Residue replacements in a minibinder against a beta-microseminoprotein-like protein

The binder covers a surface with two characters: a leucine-rich helix near the target's N-terminus, and an adjoining region of strands and loops that mixes polar and aromatic side chains. The target is a beta-microseminoprotein-like protein from the fish group Percomorphaceae, and the binder is an 87-residue minibinder with two helices.

Target sequence: MHAVISVFHVKKYLALALLLSALLSLSNAQCYRMAIEPGMTRCQDSVDKTWHDVGSKWRNSQCMDCTCTQCCAAYSTPTSFPEDCVSVFDQKACKYIVHKKDDPSVLCPIFAKPHTTNFEQ

Starting binder: DEEIEFIEALIRLAERILRRLRERLEQLRPIFRRLYERVQSGDSSPPSIRSLRQILQQIRRAEALIIVLNALLRVLRIDLAELKRAA

Here is the predicted structure of the unmutated complex.
Amino acid sequence: MHAVISVFHVKKYLALALLLSALLSLSNAQCYRMAIEPGMTRCQDSVDKTWHDVGSKWRNSQCMDCTCTQCCAAYSTPTSFPEDCVSVFDQKACKYIVHKKDDPSVLCPIFAKPHTTNFEQ
Amino acid sequence: DEEIEFIEALIRLAERILRRLRERLEQLRPIFRRLYERVQSGDSSPPSIRSLRQILQQIRRAEALIIVLNALLRVLRIDLAELKRAA
Repeated sequence: MHAVISVFHVKKYLALALLLSALLSLSNAQCYRMAIEPGMTRCQDSVDKTWHDVGSKWRNSQCMDCTCTQCCAAYSTPTSFPEDCVSVFDQKACKYIVHKKDDPSVLCPIFAKPHTTNFEQ
Repeated sequence: DEEIEFIEALIRLAERILRRLRERLEQLRPIFRRLYERVQSGDSSPPSIRSLRQILQQIRRAEALIIVLNALLRVLRIDLAELKRAA
């Protein structure tokens, strides 16, 4: 009894610690890093094959905001919205648009207003 | 009852993290492929190899987390079913 309870509590804390660690490693930034050599003056964007000066910033065709050492997504991916809405990626604006399925001109503001519908009210 | 709710919350959190990990892989894999093609076509300079290795490490870490989280979900779902039977 006592040993079984202790194993259950240890398992719970290990599970929570693992999940929190995974969540922290994923918090908001969809980024990857790249190495440069000392003395490099330019680097190549691996997506578009374009050349850029070290210290400059650019956006590539996968909507990544890049420097020579790091690329990060320029967009946030919406994770929940009402059933009568759909999420569509706008390549030109580099962002997701959430709109009514039957009327693309009617936006669903759920992504910008967290107090209304996605919290299992 | 509190144990059931706690395990259910852990399962929901793990499922959300898995979705984010899969999204991250969808972003990283095309970038790895393009770098790999550059190295195969003759750009085997040390900076290109180092960048390829660094992106691969990020992909492998996400894949490993997915494996571990799927195993955790199996255990949590078994524990949940057992707790519900005992209640």

All structures here are computed, and every change in binding is a prediction that no measurement has confirmed. Each design is made from and compared with the reference, meaning the best design so far, which at first is the starting binder. Replacements always refer to the binder.

1. E3K+R34D+L83F alters Glu3, which rests on the target's Phe8, Arg34, which grazes the target's Val47 and Gln62, and Leu83, which grazes Phe8. The predicted binding of this variant is on par with that of the reference, which stays. Lys3 and Phe83 lie against Phe8, while Asp34 hydrogen-bonds to the target's Ser46 and forms a salt bridge with its Lys49. However, the pose shifts and the binder's Leu10 and Gln27 lose contacts, so gains and losses may cancel.

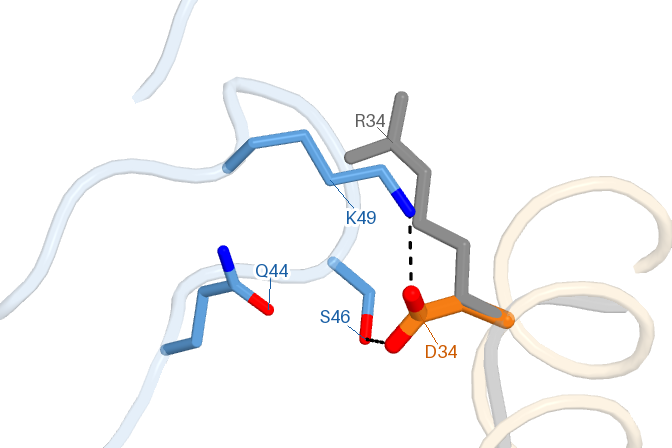
R34D near the target's Gln44, Ser46 and Lys49, with the old binder laid onto the new pose; in close-ups the old side chain is gray, the new one orange and target residues blue. In every panel, a dashed line is a polar contact in that particular model; the description keeps to bonds found in a majority of the models.

2. R20A trims an arginine in the first helix that leans on the target's Leu26. Set against the reference, the variant is predicted to be an equivalent binder, and it is not kept. Its position on the target is uncertain, so this is weak evidence that the long side chain is dispensable.

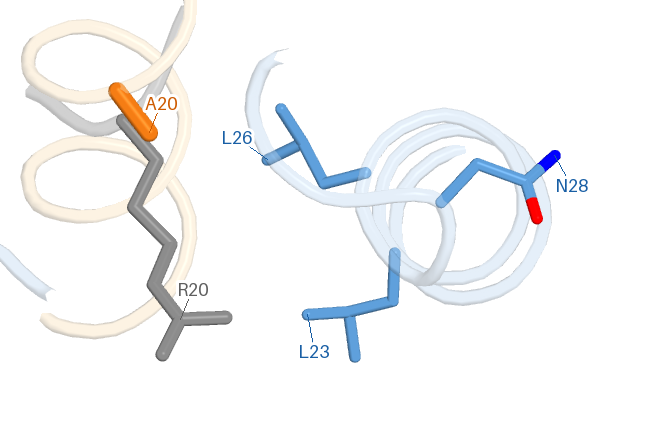
R20A with the target's Leu23, Leu26 and Asn28.

3. P30A removes a proline in the first helix that only brushes the target's Gln62. The change leaves predicted affinity about the same and is not carried forward. Ala30 brushes the target's Thr77 instead, and the binder's Ile31 trades the target's Tyr32 for Gln30 and Ala73. Alanine generally suits a helix better than proline, but here the contacts rearrange without evident benefit.

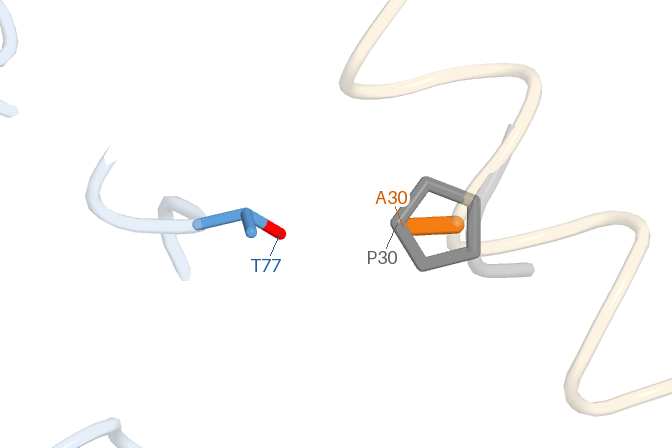
P30A by the target's Thr77, with the old binder laid onto the new pose.

4. L10R+I17D+S51V changes Leu10, which lies against the target's Leu16 and Leu19, Ile17, which meets its Leu19, Ala22 and Leu23, and Ser51, which skims its Met34. With the reference as the baseline, the combination lowers predicted affinity and is discarded. No reliable pose emerges. Placing charged groups against a hydrophobic helix is the likely cost, although the replacements cannot be judged separately.

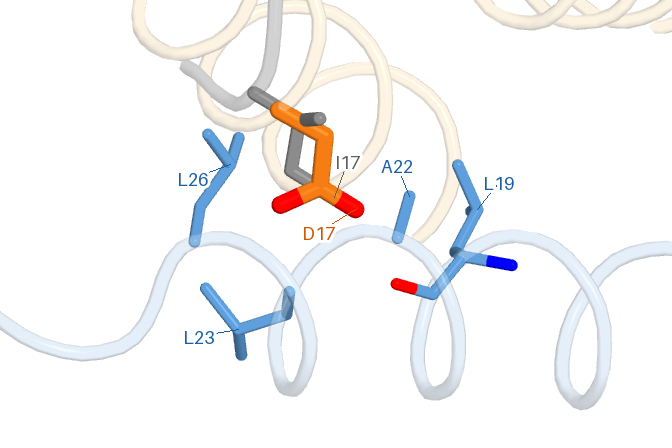
I17D among the target's Leu19, Ala22, Leu23 and Leu26, with the variant laid onto the earlier design's pose.

5. L28T+I31V+Q58M replaces Leu28, which has no steady target contact, along with Ile31 and Gln58, both of which rest on the target's Tyr32. This variant's predicted binding is stronger, and it becomes the reference. Thr28 hydrogen-bonds to the target's Gln30, Met58 packs against the same glutamine, and Val31 meets the target's Gln62. The binder's Arg24 also gains contact with Gln30, while its Gln27 moves to the target's Tyr75. A better fit around Gln30 plausibly explains the gain, but the credit belongs to the set.

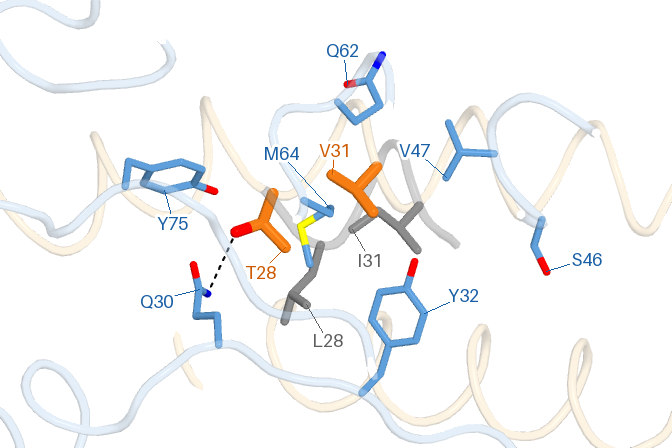
I31V and L28T with target residues including Gln30, Tyr32, Gln62 and Tyr75.

6. I17W puts the largest side chain in place of the isoleucine that sits against the target's Leu19, Ala22 and Leu23. The variant is predicted to be a far weaker binder than the reference and is dropped. It cannot be placed with confidence. Tryptophan is hydrophobic too, so the probable trouble is shape: its broad, rigid rings may not fit between closely packed helices.

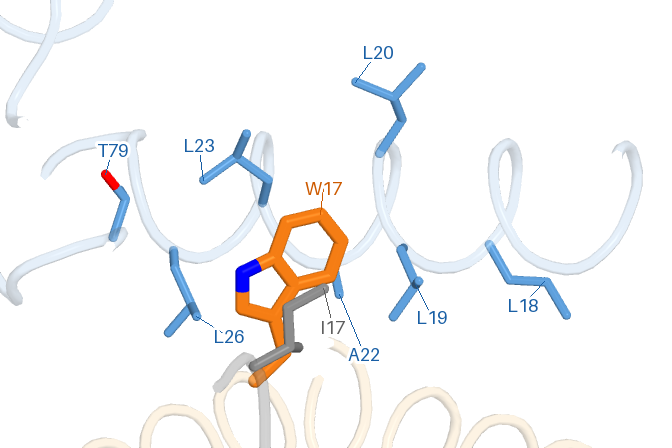
I17W with target residues including Leu19, Ala22, Leu23 and Leu26.

7. L72F exchanges a leucine in the second helix that contacts the target's Ala15, Leu18 and Leu19. The change sharply decreases predicted affinity, and the reference stands. The modelled pose is again unreliable. A plausible reading is that a stiff aromatic ring cannot settle into the space that leucine fills.

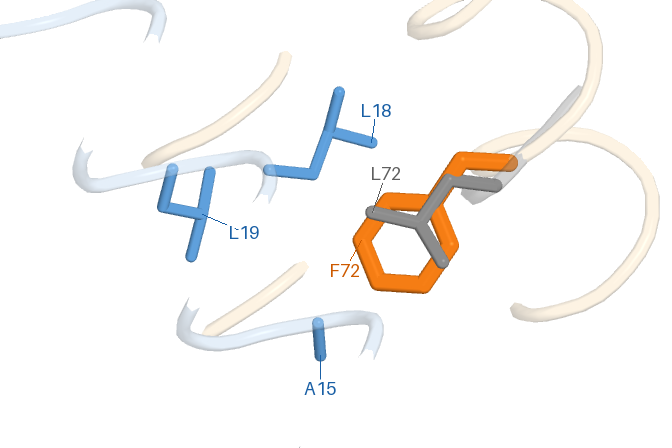
L72F facing the target's Ala15, Leu18 and Leu19.

8. R16K replaces an arginine that forms a salt bridge with the target's Glu83. Predicted affinity stays near the baseline, and the replacement is not adopted. Lys16 keeps the positive charge but loses the bridge, only grazing the target's Thr79 and Ser80. The ion pair seems to be worth little, as is common for those exposed to water.

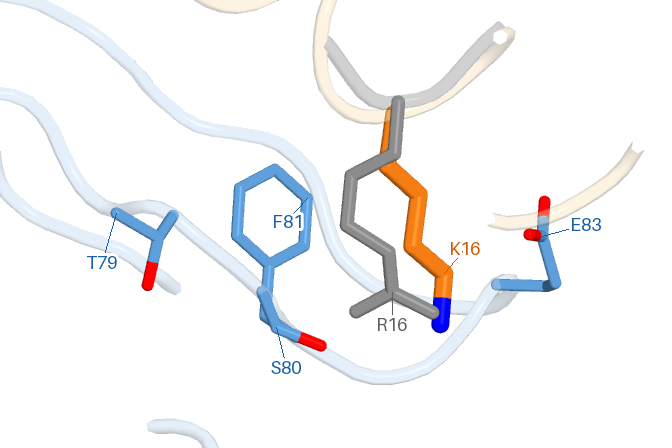
R16K near the target's Thr79, Ser80, Phe81 and Glu83.

9. T28V alters the threonine that hydrogen-bonds to the target's Gln30. The variant's predicted binding is weaker than that of the reference, so Thr28 remains. There is no dependable pose to inspect, but the chemistry is informative: valine has nearly the shape of threonine, with a methyl in place of the hydroxyl. The loss therefore suggests that the hydrogen bond matters.

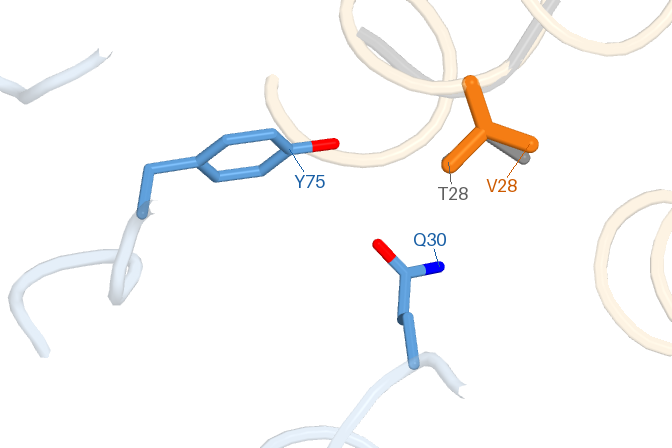
T28V by the target's Gln30 and Tyr75, with the variant laid onto the earlier design's pose.

10. Q27R lengthens and adds charge to a side chain lying against the target's Tyr75 and Phe89. Set against the reference, the variant is predicted to be a stronger binder, and it takes over as the reference. Arg27 touches the same aromatic residues, so new partners do not explain the gain. Its flat, positive guanidinium group may interact more favorably with the rings than glutamine's amide does.

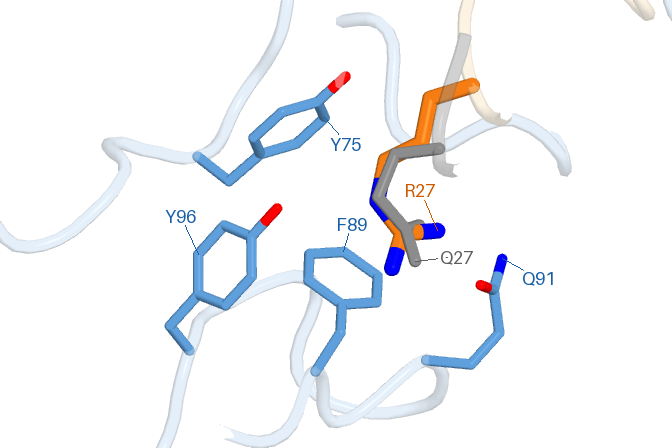
Q27R with the target's Tyr75, Phe89, Gln91 and Tyr96.

11. E3K, now on its own, reverses the charge of Glu3, which has no steady target contact in the current reference. The change does not appreciably alter predicted affinity and is left behind. Lys3 and the binder's Ile7 reach the target's Phe8, while the binder's Arg20 loses touch with the target's Thr79. Extra contact at this end of the helix appears to buy little.

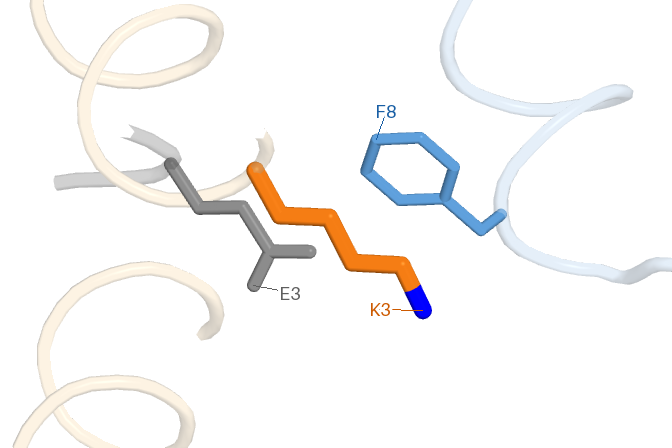
E3K beside the target's Phe8.

12. E3D+L10I+R24H changes Glu3, Leu10, which rests on the target's Leu16 and Leu19, and Arg24. That arginine hydrogen-bonds to the backbone of the target's Ser25, Leu26 and Asn28, and lies against Leu26 and Gln30. Relative to the reference, the combination greatly lowers predicted affinity and is rejected. The pose shifts, Ile10 keeps only Leu19, and His24 has no steady contact. Asp3 gains a salt bridge with the target's Lys12, which does not compensate. Losing the arginine's hydrogen bonds is a likely cause, though it is not isolated.

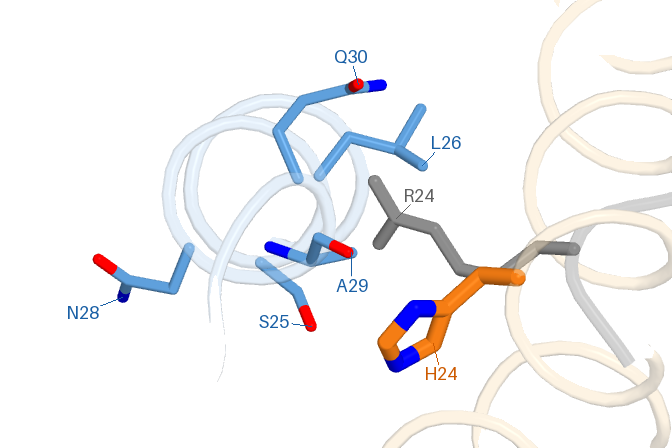
R24H with the target's Ser25, Leu26, Asn28, Ala29 and Gln30.

13. R24K+R27Y+L35M replaces the same backbone-binding Arg24, together with Arg27, on the target's Tyr75 and Phe89, and Leu35, on its Ser46. Predicted binding is far weaker than that of the reference, which is retained. No trustworthy pose is found. Lysine keeps the charge but cannot reproduce arginine's spread of hydrogen-bond donors, and tyrosine removes the cation from the aromatic patch. Either could contribute, as could Met35.

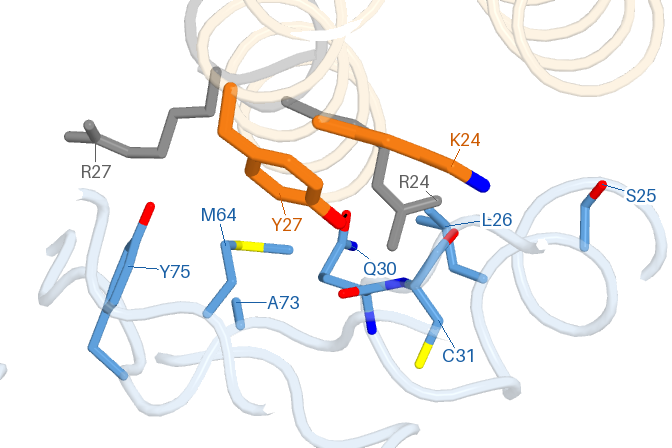
R27Y and R24K with target residues including Ser25, Leu26, Gln30 and Tyr75.

14. P47N replaces a proline near the start of the second helix that just brushes the target's Ala35. The variant is predicted to be a far stronger binder and becomes the new reference. Asn47 rests on the target's Met34 and hydrogen-bonds to the backbone of Ala35. Elsewhere, the binder's Ser48 bonds to the target's Ser46, Leu35 reaches its Val47, and Met58 reaches its Cys31. Asparagine offers hydrogen-bond donors that proline lacks, and the freer backbone may help this whole end settle against the target.

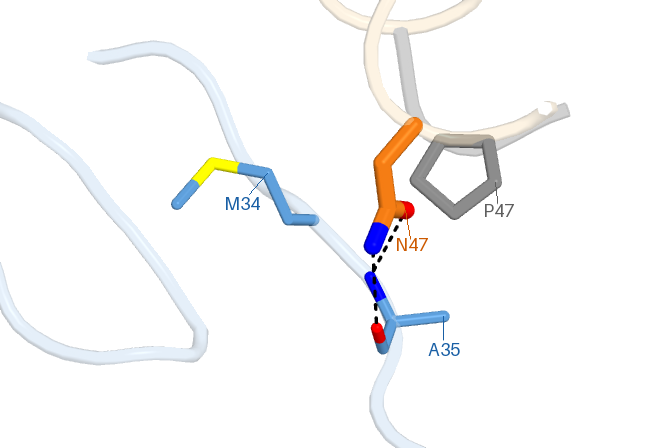
P47N with the target's Met34 and Ala35, the old binder laid onto the new pose.

15. R38N shortens an arginine that hydrogen-bonds to the backbone of the target's Ser46 and lies against Ser46 and the likewise positive Lys49. The change increases predicted affinity and is carried forward into the reference. Asn38 bonds to the backbone of both Ser46 and Val47 and still touches Lys49, so a neutral amide probably keeps the useful bonding while relieving repulsion. Farther away, the binder's Arg19 gains hydrogen bonds to the backbone of the target's Pro78 and Thr79, and Arg20 bonds to its Thr77.

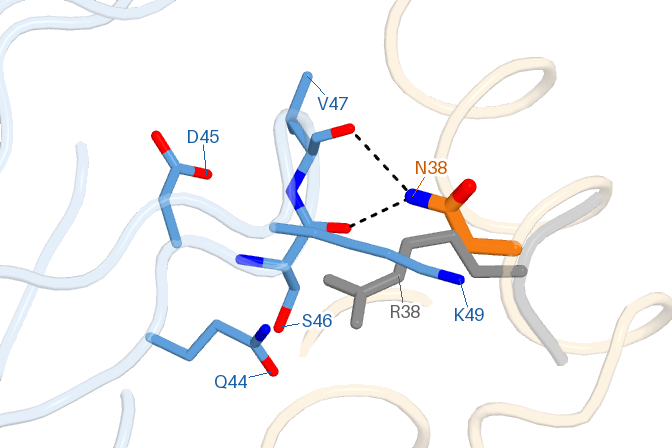
R38N along the target's Gln44, Asp45, Ser46, Val47 and Lys49.

16. I55M+L69N+D79Q alters the second helix, where Ile55 meets the target's Tyr32, Leu69 meets its Leu18, and Asp79 forms a salt bridge with its Lys11. The combination keeps predicted affinity around the baseline and is not adopted. Met55 stays on Tyr32, Asn69 only skims the target's Leu19 and Ala22, and Gln79 gives up the bridge to lie against its Phe8. The binder's Val68 also leaves Leu18. These lost contacts may be minor, or offset by other changes.

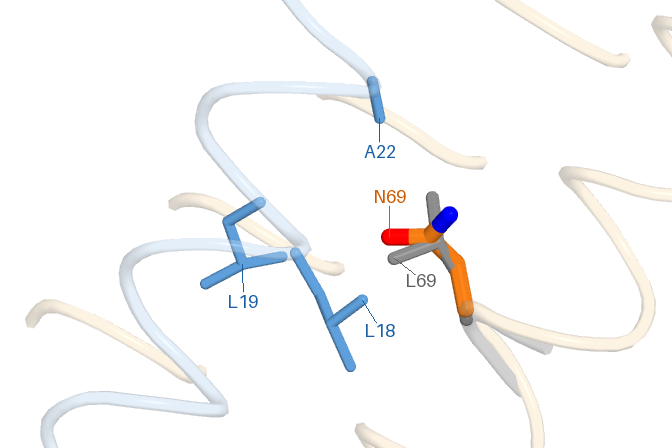
L69N near the target's Leu18, Leu19 and Ala22.

17. R16N removes the charge from Arg16, which now rests on the target's Ser80. The variant's predicted binding is on par with that of the reference, which is unchanged. Asn16 hydrogen-bonds to the backbone of the target's Thr79. Taken with the lysine result, this suggests a position that tolerates several polar side chains.

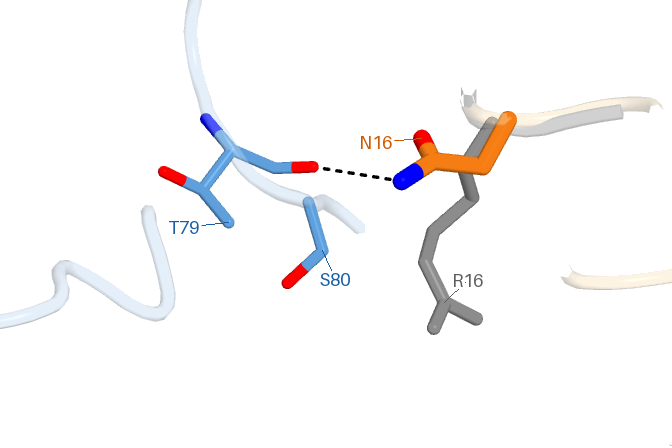
R16N by the target's Thr79 and Ser80.

18. A14V+E23Q+L72R changes Ala14, which grazes the target's Leu19, Glu23, which hydrogen-bonds to its Ser87 and Tyr96, and Leu72, which lies on its Ala15, Leu18 and Leu19. The variant is predicted to be an equivalent binder and is not kept. Val14 still grazes Leu19, and Gln23 preserves the glutamate's contacts, suggesting that they need no charge. Arg72 only brushes Ala15 and Leu18. Unlike phenylalanine, flexible arginine may bend out of the way, although the accompanying replacements could mask a cost.

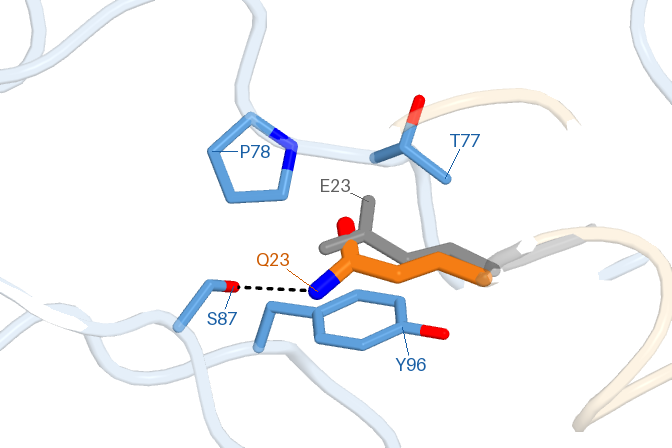
E23Q with the target's Thr77, Pro78, Ser87 and Tyr96.

The best design overall is design 15, which carries Q27R+L28T+I31V+R38N+P47N+Q58M. It is predicted to bind far more strongly than the starting binder, with a confidently modelled interface.

Final binder: DEEIEFIEALIRLAERILRRLRERLERTRPVFRRLYENVQSGDSSPNSIRSLRQILQMIRRAEALIIVLNALLRVLRIDLAELKRAA

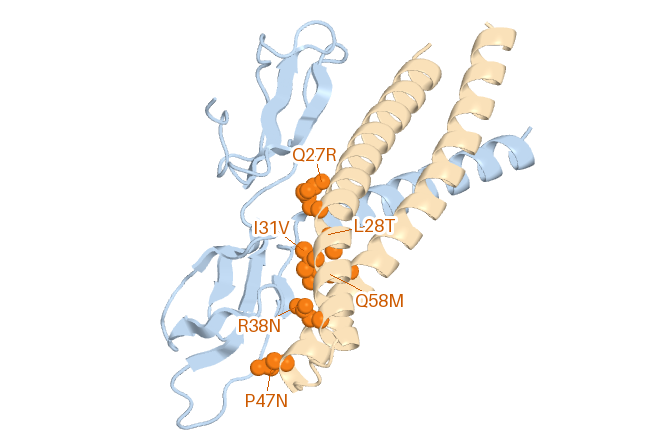
The whole final complex, with the target pale blue, the binder pale orange and side chains that differ from the start as orange spheres.

Against the target's leucine-rich helix, the predictions favor medium-sized aliphatic side chains, as in the binder's Leu10, Ile17 and Leu72. Avoid bulky aromatic rings at 17 and 72. Charge at 10 and 17 is also suspect, though it is tested only in combination.

In the middle of the interface, they favor a hydroxyl at binder position 28 for the target's Gln30, accompanied by Val31 and Met58, and arginine at 27 against the target's Tyr75 and Phe89. Arg24, which bonds to the target's backbone, is worth preserving, since both combinations that replace it are predicted to bind far more weakly.

At the target's loops, they favor short, neutral amides that reach the backbone: the binder's Asn47, in place of proline, at Ala35, and its Asn38 at Ser46 and Val47. A positive charge beside the target's Lys49 is best avoided. Binder positions 3 and 16 offer little leverage with the residues tried, and an added salt bridge is no guarantee of stronger predicted binding.